# Nanobody changes at the surface of a helix-turn-helix regulator

The target is a helix-turn-helix transcriptional regulator from Sphingomonadaceae. Its site is a largely hydrophobic patch, formed by helices and adjoining loops and bordered by charged side chains. All structures and binding effects described here are computed predictions, and experiments could show something different.

Target sequence: MAGRARQLIARNVRALREARRMTQEDLAGEAEVDRSYISEIENAHFSVSADLVEKLADVFGVEIYEMFHPDTAENAKHASLG

Starting nanobody (VHH) sequence: QVQLQESGGGLVQPGGSLRLSCAASGSSIRDFIVGWYRQAPGKQREPVAISANEGLISYAEPVKGRFTISRDNAQNKVYLQMNSLKPEDTAVYYCWLYDLDEEERSWGQGTQVTVSS

Predicted starting complex, target first:
Amino acid sequence: MAGRARQLIARNVRALREARRMTQEDLAGEAEVDRSYISEIENAHFSVSADLVEKLADVFGVEIYEMFHPDTAENAKHASLG
Amino acid sequence: QVQLQESGGGLVQPGGSLRLSCAASGSSIRDFIVGWYRQAPGKQREPVAISANEGLISYAEPVKGRFTISRDNAQNKVYLQMNSLKPEDTAVYYCWLYDLDEEERSWGQGTQVTVSS
């Protein structure tokens, strides 16, 4: 269901943000949205529009599919070790 | 558990079109992330088009505007419409599904696409 994809997106957004050492406020500023919106996304409380997913992907410098791919969170953790 | 069968590959001239199909059996694809990957000779398998649902789709940059992924949940199929084909699109194309409930991946056996004069 769409709800399970939302959980995956939430996990990936958090992992990508943390790997770049961004606060939720930093990400919200870059994406030009309210910080509470980022918080809702990372808690999987809200369905994210395709436009916002694309905007977040642009902020992180990743492909759109990485926002909803099962491997993204783990890959982001390994990449940030450097 | 989910079994995948690709079809529609072949030899085509540059500028031509092909439509790949992927028939899924064993489970409904409605709740799956679905996609197509490709592997050219000597290269790693790479994503081409991936869809979480009908409104959330990602295309690899080299294929944007030329390829379209779609799904038919009623027939349990995934498609890849490939237009304006180029020699660099030559690869084995694999259907890929991710079952969100079981957290399991499925791959097809691949179908060869060759774009050559």

Residues are numbered sequentially along each chain, without an antibody numbering scheme. In the starting design, binder Ile33, Ile50, Ala52, Leu56 and Ser58 gather around target Phe68, while binder Pro47, Ile50 and Ser58 meet target Tyr65. Binder Tyr37 forms a hydrogen bond with target His69. In the binder's CDR3, Trp96 and Tyr98 rest on target Pro70, Leu100 lies against target Arg4 and Ala5, and Asp101 and Arg105 form salt bridges with target Arg4 and Asp71, respectively.

## Step 1: p.Tyr98Arg

With p.Tyr98Arg, the binder's predicted hold on the target loosens sharply. Binder Tyr98 in CDR3 rests on target Pro70, whereas the arginine variant cannot be placed reliably on the target. Aromatic rings pair well with proline, and a flexible, charged chain is probably a poor substitute. The starting design remains the running best.

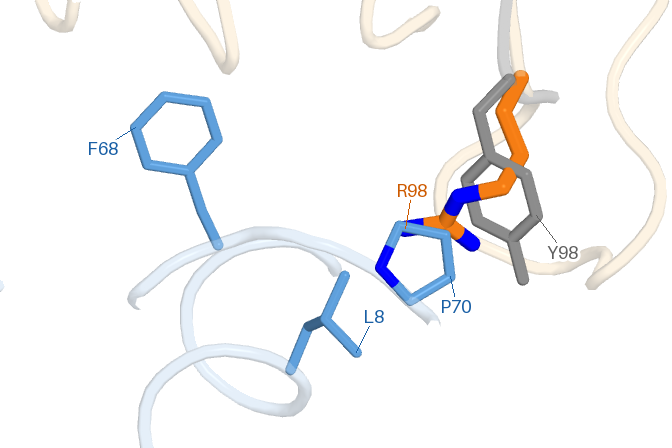
The p.Tyr98Arg variant is laid onto the earlier design's pose, with the old side chain in gray, the new one in orange and target Leu8, Phe68 and Pro70 in blue. The close-ups each come from a single predicted structure, whose polar contacts are dashed; the description keeps to bonds found in a majority of the models.

## Step 2: p.Tyr98Leu

Introducing p.Tyr98Leu greatly decreases the binder's predicted affinity. The tyrosine contact with target Pro70 gives way to a complex with no dependable arrangement. Leucine is nonpolar but has no flat ring, which suggests that hydrophobicity alone is insufficient here. Binder Tyr98 stays.

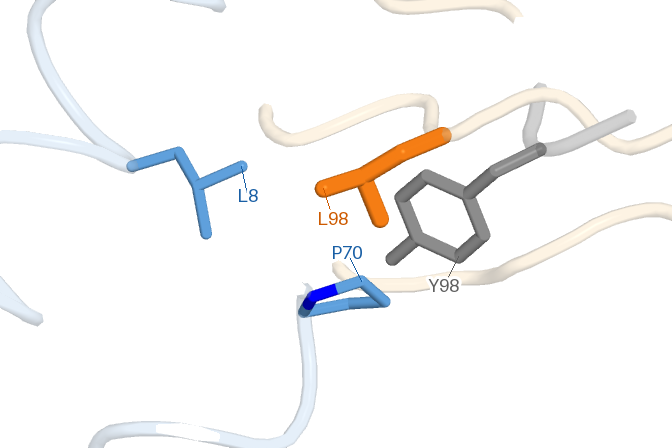
The p.Tyr98Leu change is shown with target Leu8 and Pro70.

## Step 3: p.Ile33Phe

Given p.Ile33Phe, binding is expected to be much diminished. Binder Ile33 in CDR1 lies against target Phe68, but no trustworthy pose emerges with phenylalanine. The larger, rigid ring may crowd the side chains already gathered there, and the change is dropped.

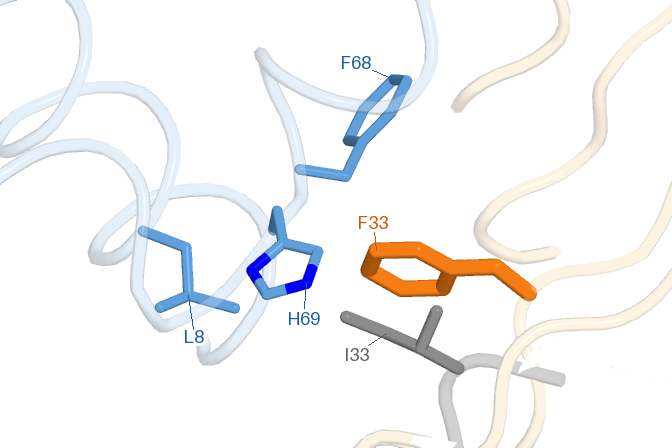
The p.Ile33Phe change is shown with target Leu8, Phe68 and His69.

## Step 4: p.Ser58Asn

With p.Ser58Asn, the modelled hold on the target becomes far looser. Binder Ser58 in CDR2 touches target Ile64, Tyr65 and Phe68 and forms a hydrogen bond with the Tyr65 backbone. The asparagine variant has no well-defined placement, perhaps because a bulkier polar group fits poorly so close to this helix. It is set aside.

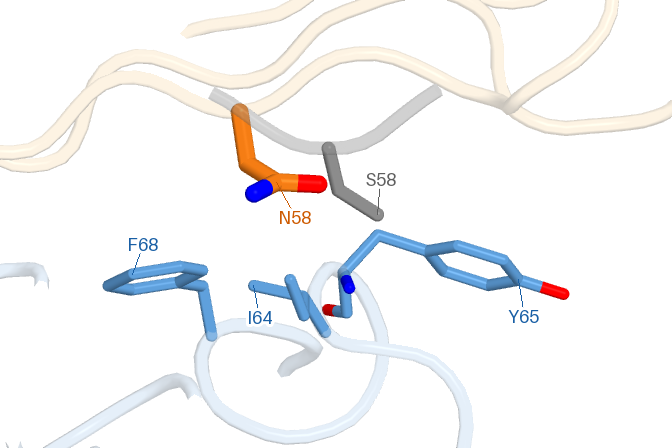
The p.Ser58Asn change is shown with target Ile64, Tyr65 and Phe68.

## Step 5: p.Ser58Gly

Introducing p.Ser58Gly increases the binder's predicted affinity. Glycine gives up the serine's hydrogen bond and only grazes target Ile64, Tyr65 and Phe68, so the contacts alone do not explain the gain. Together with the asparagine result, it suggests that space here is tight and matters more than the hydrogen bond. The Gly58 design becomes the running best.

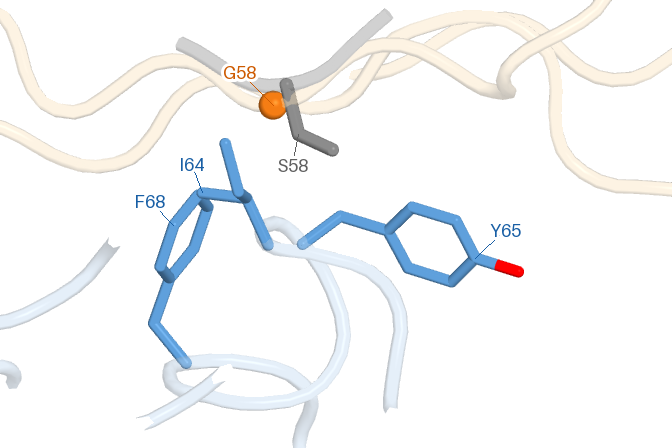
The p.Ser58Gly change is shown with target Ile64, Tyr65 and Phe68.

## Step 6: p.Ala52Leu

Given p.Ala52Leu, expected binding falls far below that of the Gly58 design. Binder Ala52 in CDR2 sets its methyl group against target Phe68, while the leucine variant yields no reliable complex. The loop, as it stands in this design, may not accommodate the extra bulk. The running best is unchanged.

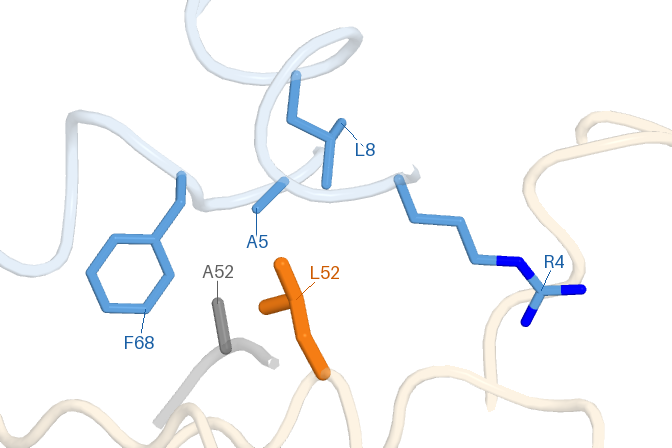
The p.Ala52Leu change is shown with target Arg4, Ala5, Leu8 and Phe68.

## Step 7: p.Gly55Ala

With p.Gly55Ala, the binder's predicted hold tightens. Binder Gly55 in CDR2 has no persistent target contact, and alanine only brushes target Ala50. Elsewhere, binder Leu100 regains the contact with target Ala5 seen in the starting design. Because alanine restricts the backbone more than glycine does, the benefit may come from a steadier loop. The running best now carries Ala55 and Gly58.

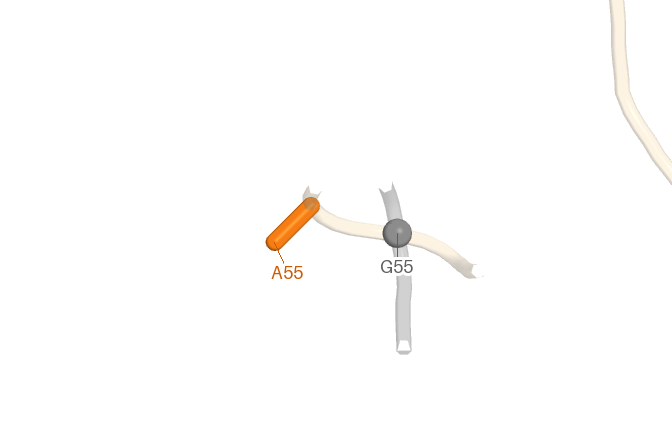
The p.Gly55Ala change is shown with no target residue close enough to be drawn.

## Step 8: p.Leu56Thr

Introducing p.Leu56Thr sharply lowers the computed affinity. Binder Leu56 in CDR2 spans target Ala50, Val53 and Phe68, all nonpolar, whereas the threonine variant lacks a convincing pose. A shorter side chain bearing a hydroxyl probably cannot cover this patch. Leu56 is retained.

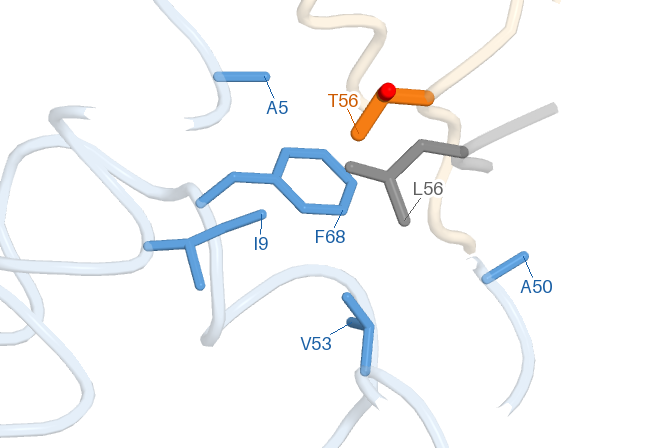
The p.Leu56Thr change is shown with target Ala5, Ile9, Ala50, Val53 and Phe68.

## Step 9: p.Ala52Leu

Given p.Ala52Leu in the design carrying Ala55 and Gly58, binding is expected to improve. Binder Leu52 keeps alanine's contact with target Phe68 and also reaches target Ala5, linking two nonpolar parts of the site.

The only difference from the step 6 variant is binder Ala55, so the effect of leucine depends on that nearby residue. One possibility is that Ala55 favors a loop shape that presents the leucine to the target. The running best now carries Leu52, Ala55 and Gly58.

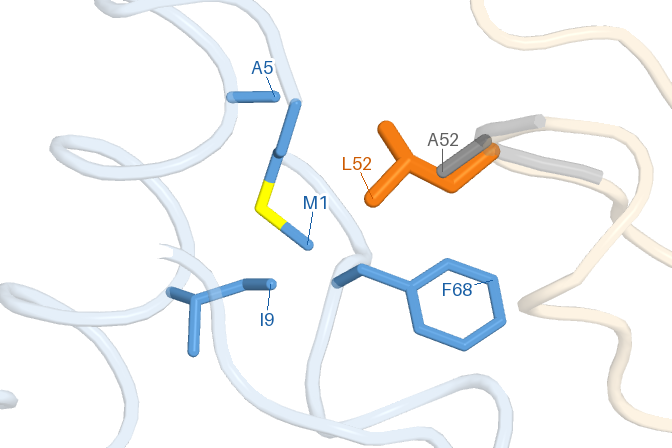
The p.Ala52Leu change is shown with target Met1, Ala5, Ile9 and Phe68.

## Step 10: p.Tyr98Leu

With p.Tyr98Leu in this running best, the predicted hold loosens greatly. Leucine still touches target Pro70, but the binder shifts. Binder Ile50 loses target Tyr65, and binder Leu56 loses target Ala50. Binder Tyr37 now leans on target His69 and moves its hydrogen bond from that residue to target Asp71, while binder Asp31 gains a backbone hydrogen bond with target Arg4. The Tyr98 ring thus appears to help orient the whole binder, and it is kept.

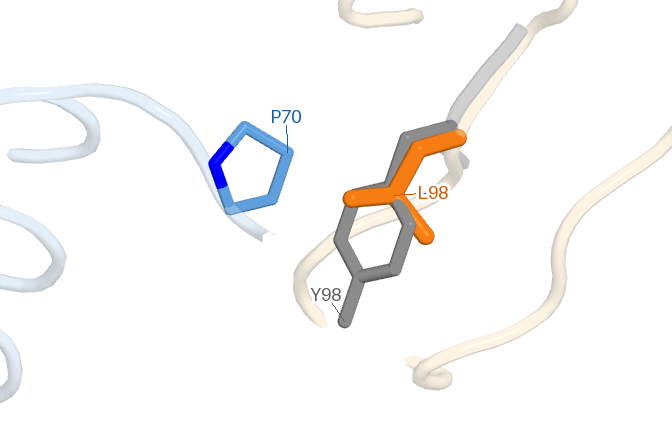
The p.Tyr98Leu change is shown with target Pro70, the old binder laid onto the new pose.

## Step 11: p.Tyr59Lys

Introducing p.Tyr59Lys greatly decreases the modelled affinity. At this CDR2 position, both tyrosine and lysine only skim target Glu63 and Tyr65. Binder Asp31 gains a contact with target Met1, but binder Lys64 loses its salt bridge with target Glu63, and binder Leu100 leaves target Arg4. The tyrosine may support the interface indirectly, through the binder's own structure, and it stays.

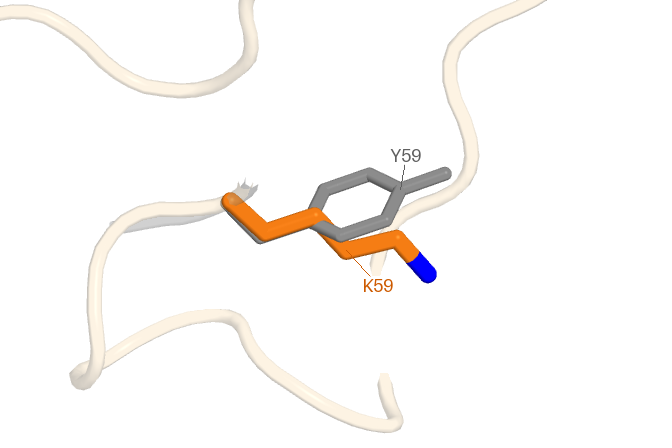
The p.Tyr59Lys change is shown with no target residue near enough to appear.

## Step 12: p.Tyr59Asp

Given p.Tyr59Asp, binding is expected to be diminished. Aspartate makes the same marginal contact as tyrosine with target Glu63 and Tyr65. Binder Asp31, Ile50 and Leu52 gain contacts with target Met1, His69 and Ile9, respectively, while binder Asp101 loses its packing against target Arg4. These exchanges do not clearly explain the result. Since both charges do worse, loss of the ring is the likelier cause, and Tyr59 remains.

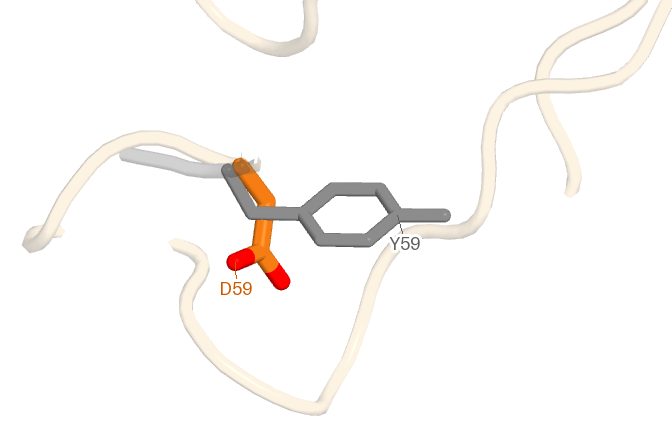
The p.Tyr59Asp change is shown with no target residue within drawing range.

## Step 13: p.Arg105Ser

With p.Arg105Ser, the binder's predicted hold is essentially unchanged. Binder Arg105 in CDR3 forms a salt bridge with target Asp71, while serine makes no lasting target contact. Water competes for charged groups at the rim of an interface, which may be why this pair contributes little. The running best keeps Arg105.

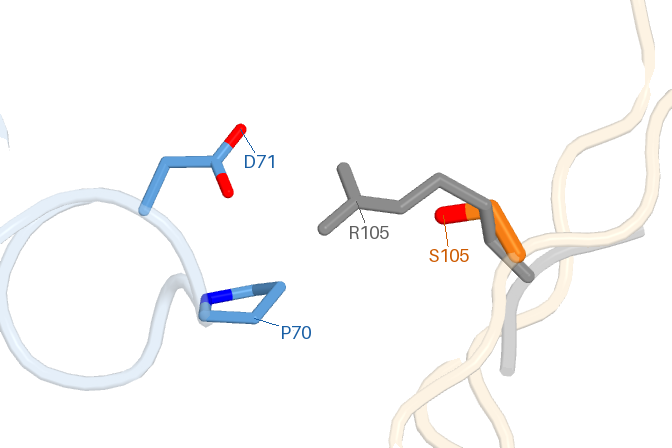
The p.Arg105Ser change is shown with target Pro70 and Asp71.

## Step 14: p.Leu52Val

Introducing p.Leu52Val strongly reduces the predicted affinity. Valine keeps leucine's contact with target Phe68 but trades target Ala5 for Arg4 and Leu8, with a backbone hydrogen bond to Arg4. The pose moves, bringing binder Phe32 and Ile33 to target Arg4 as well. Binder Leu56 loses target Ala50 and Val53, and binder Tyr37 touches target His69 without its hydrogen bond. The shorter, beta-branched side chain seems unable to preserve the arrangement, so Leu52 stays.

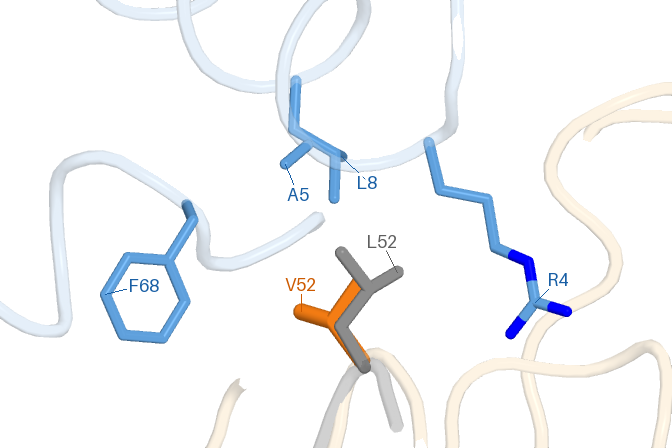
The p.Leu52Val change is shown with target Arg4, Ala5, Leu8 and Phe68, the old binder laid onto the new pose.

## Step 15: p.Tyr98Gly

Given p.Tyr98Gly, much weaker binding is expected. Glycine removes the side chain that covers target Pro70, and the binder's placement becomes uncertain. As with arginine and leucine, the result points to a need for the ring. The change is not carried forward.

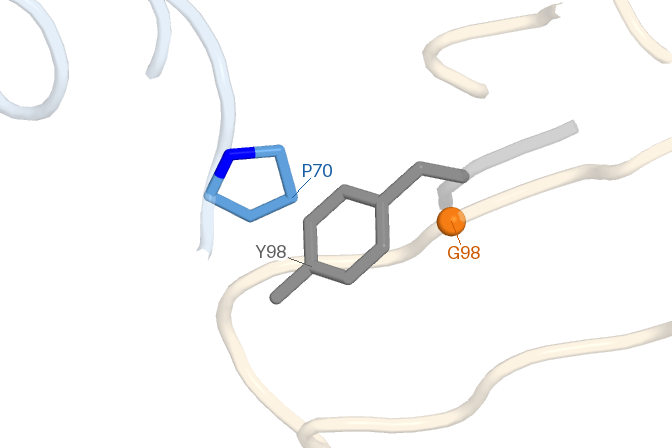
The p.Tyr98Gly change is shown with target Pro70.

## Step 16: p.Leu100Phe

With p.Leu100Phe, the computed hold on the target loosens sharply. Binder Leu100 in CDR3 lies against target Arg4 and Ala5, whereas phenylalanine meets Arg4 and Leu8. Binder Ile50 gains a contact with target His69, but the salt bridge from binder Lys64 to target Glu63 disappears. The ring may be too bulky to sit beside target Ala5 without disturbing other contacts. Leu100 is retained.

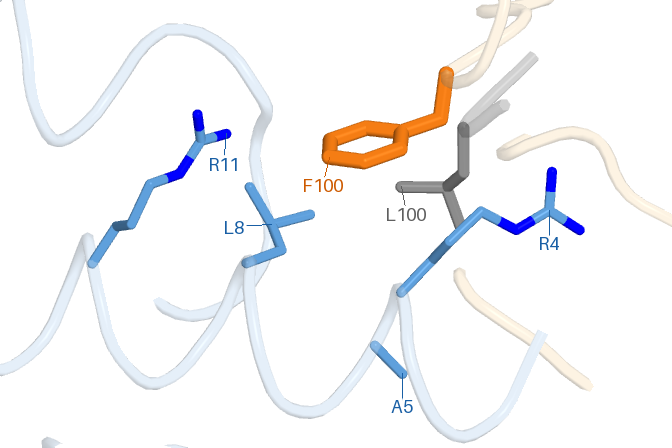
The p.Leu100Phe change is shown with target Arg4, Ala5, Leu8 and Arg11.

## Step 17: p.Leu52Ile

Introducing p.Leu52Ile greatly decreases the predicted affinity. Isoleucine keeps target Phe68 but exchanges target Ala5 for Arg4, with which it also forms a backbone hydrogen bond. In the shifted pose, binder Arg30 gains a backbone hydrogen bond with target Arg4, and binder Tyr37 switches its hydrogen bond from target His69 to Asp71. Binder Ile50 and Leu56 lose target Tyr65 and Ala50, respectively. Isoleucine matches leucine in size but branches next to the backbone like valine, so shape is the probable cause. Leu52 stays.

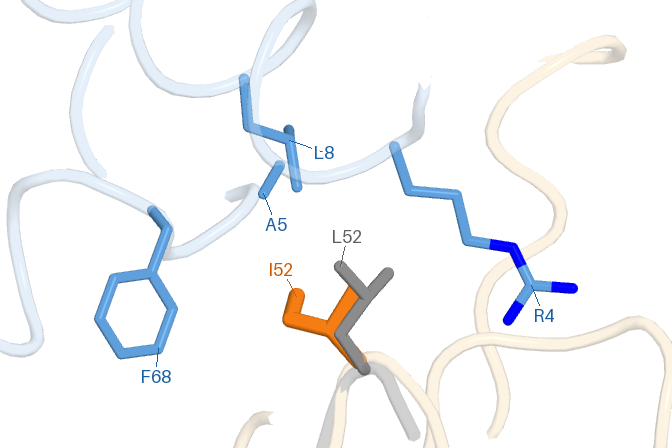
The p.Leu52Ile change is shown with target Arg4, Ala5, Leu8 and Phe68, the old binder laid onto the new pose.

## The design with p.Ala52Leu, p.Gly55Ala and p.Ser58Gly

The best design overall is the one from step 9, with three changes in CDR2. It is predicted to bind far better than the starting nanobody, and its interface is modelled with confidence.

Final sequence: QVQLQESGGGLVQPGGSLRLSCAASGSSIRDFIVGWYRQAPGKQREPVAISLNEALIGYAEPVKGRFTISRDNAQNKVYLQMNSLKPEDTAVYYCWLYDLDEEERSWGQGTQVTVSS

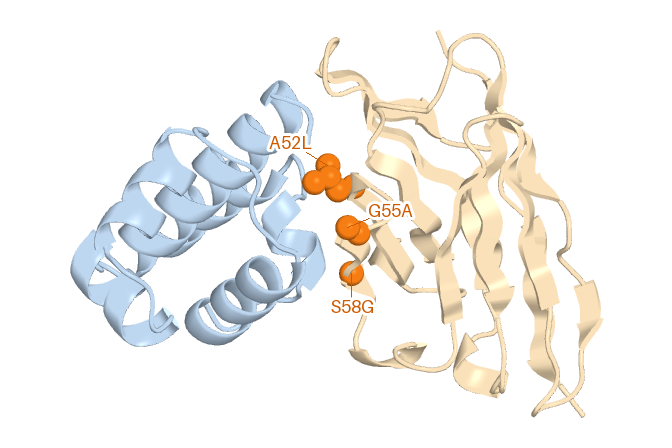
The whole final complex is shown with the target in pale blue, the binder in pale orange and the side chains that differ from the start as orange spheres.

## What this target wants from a binder

The predictions favor a closely fitted aliphatic surface on CDR2. Binder Ile50 covers target Tyr65 and Phe68, binder Leu52 links target Ala5 and Phe68, and binder Leu56 covers target Ala50 and Val53. Leucine at binder position 52 helps with alanine at 55 and harms with glycine there, while glycine is the best residue tried at 58.

In CDR3, they favor Tyr98 alongside Trp96 on target Pro70, and Leu100 against target Arg4 and Ala5. Binder Tyr59 is worth keeping despite its scant contact. Binder Tyr37, Lys64 and Asp101 supply polar partners for target His69, Glu63 and Arg4, respectively, although no step tests them directly. The salt bridge from binder Arg105 appears dispensable.

The predictions disfavor beta-branched residues at binder position 52, a short polar residue at 56, asparagine at 58, a charge at 59, loss of the ring at 98, and phenylalanine at 33 or 100.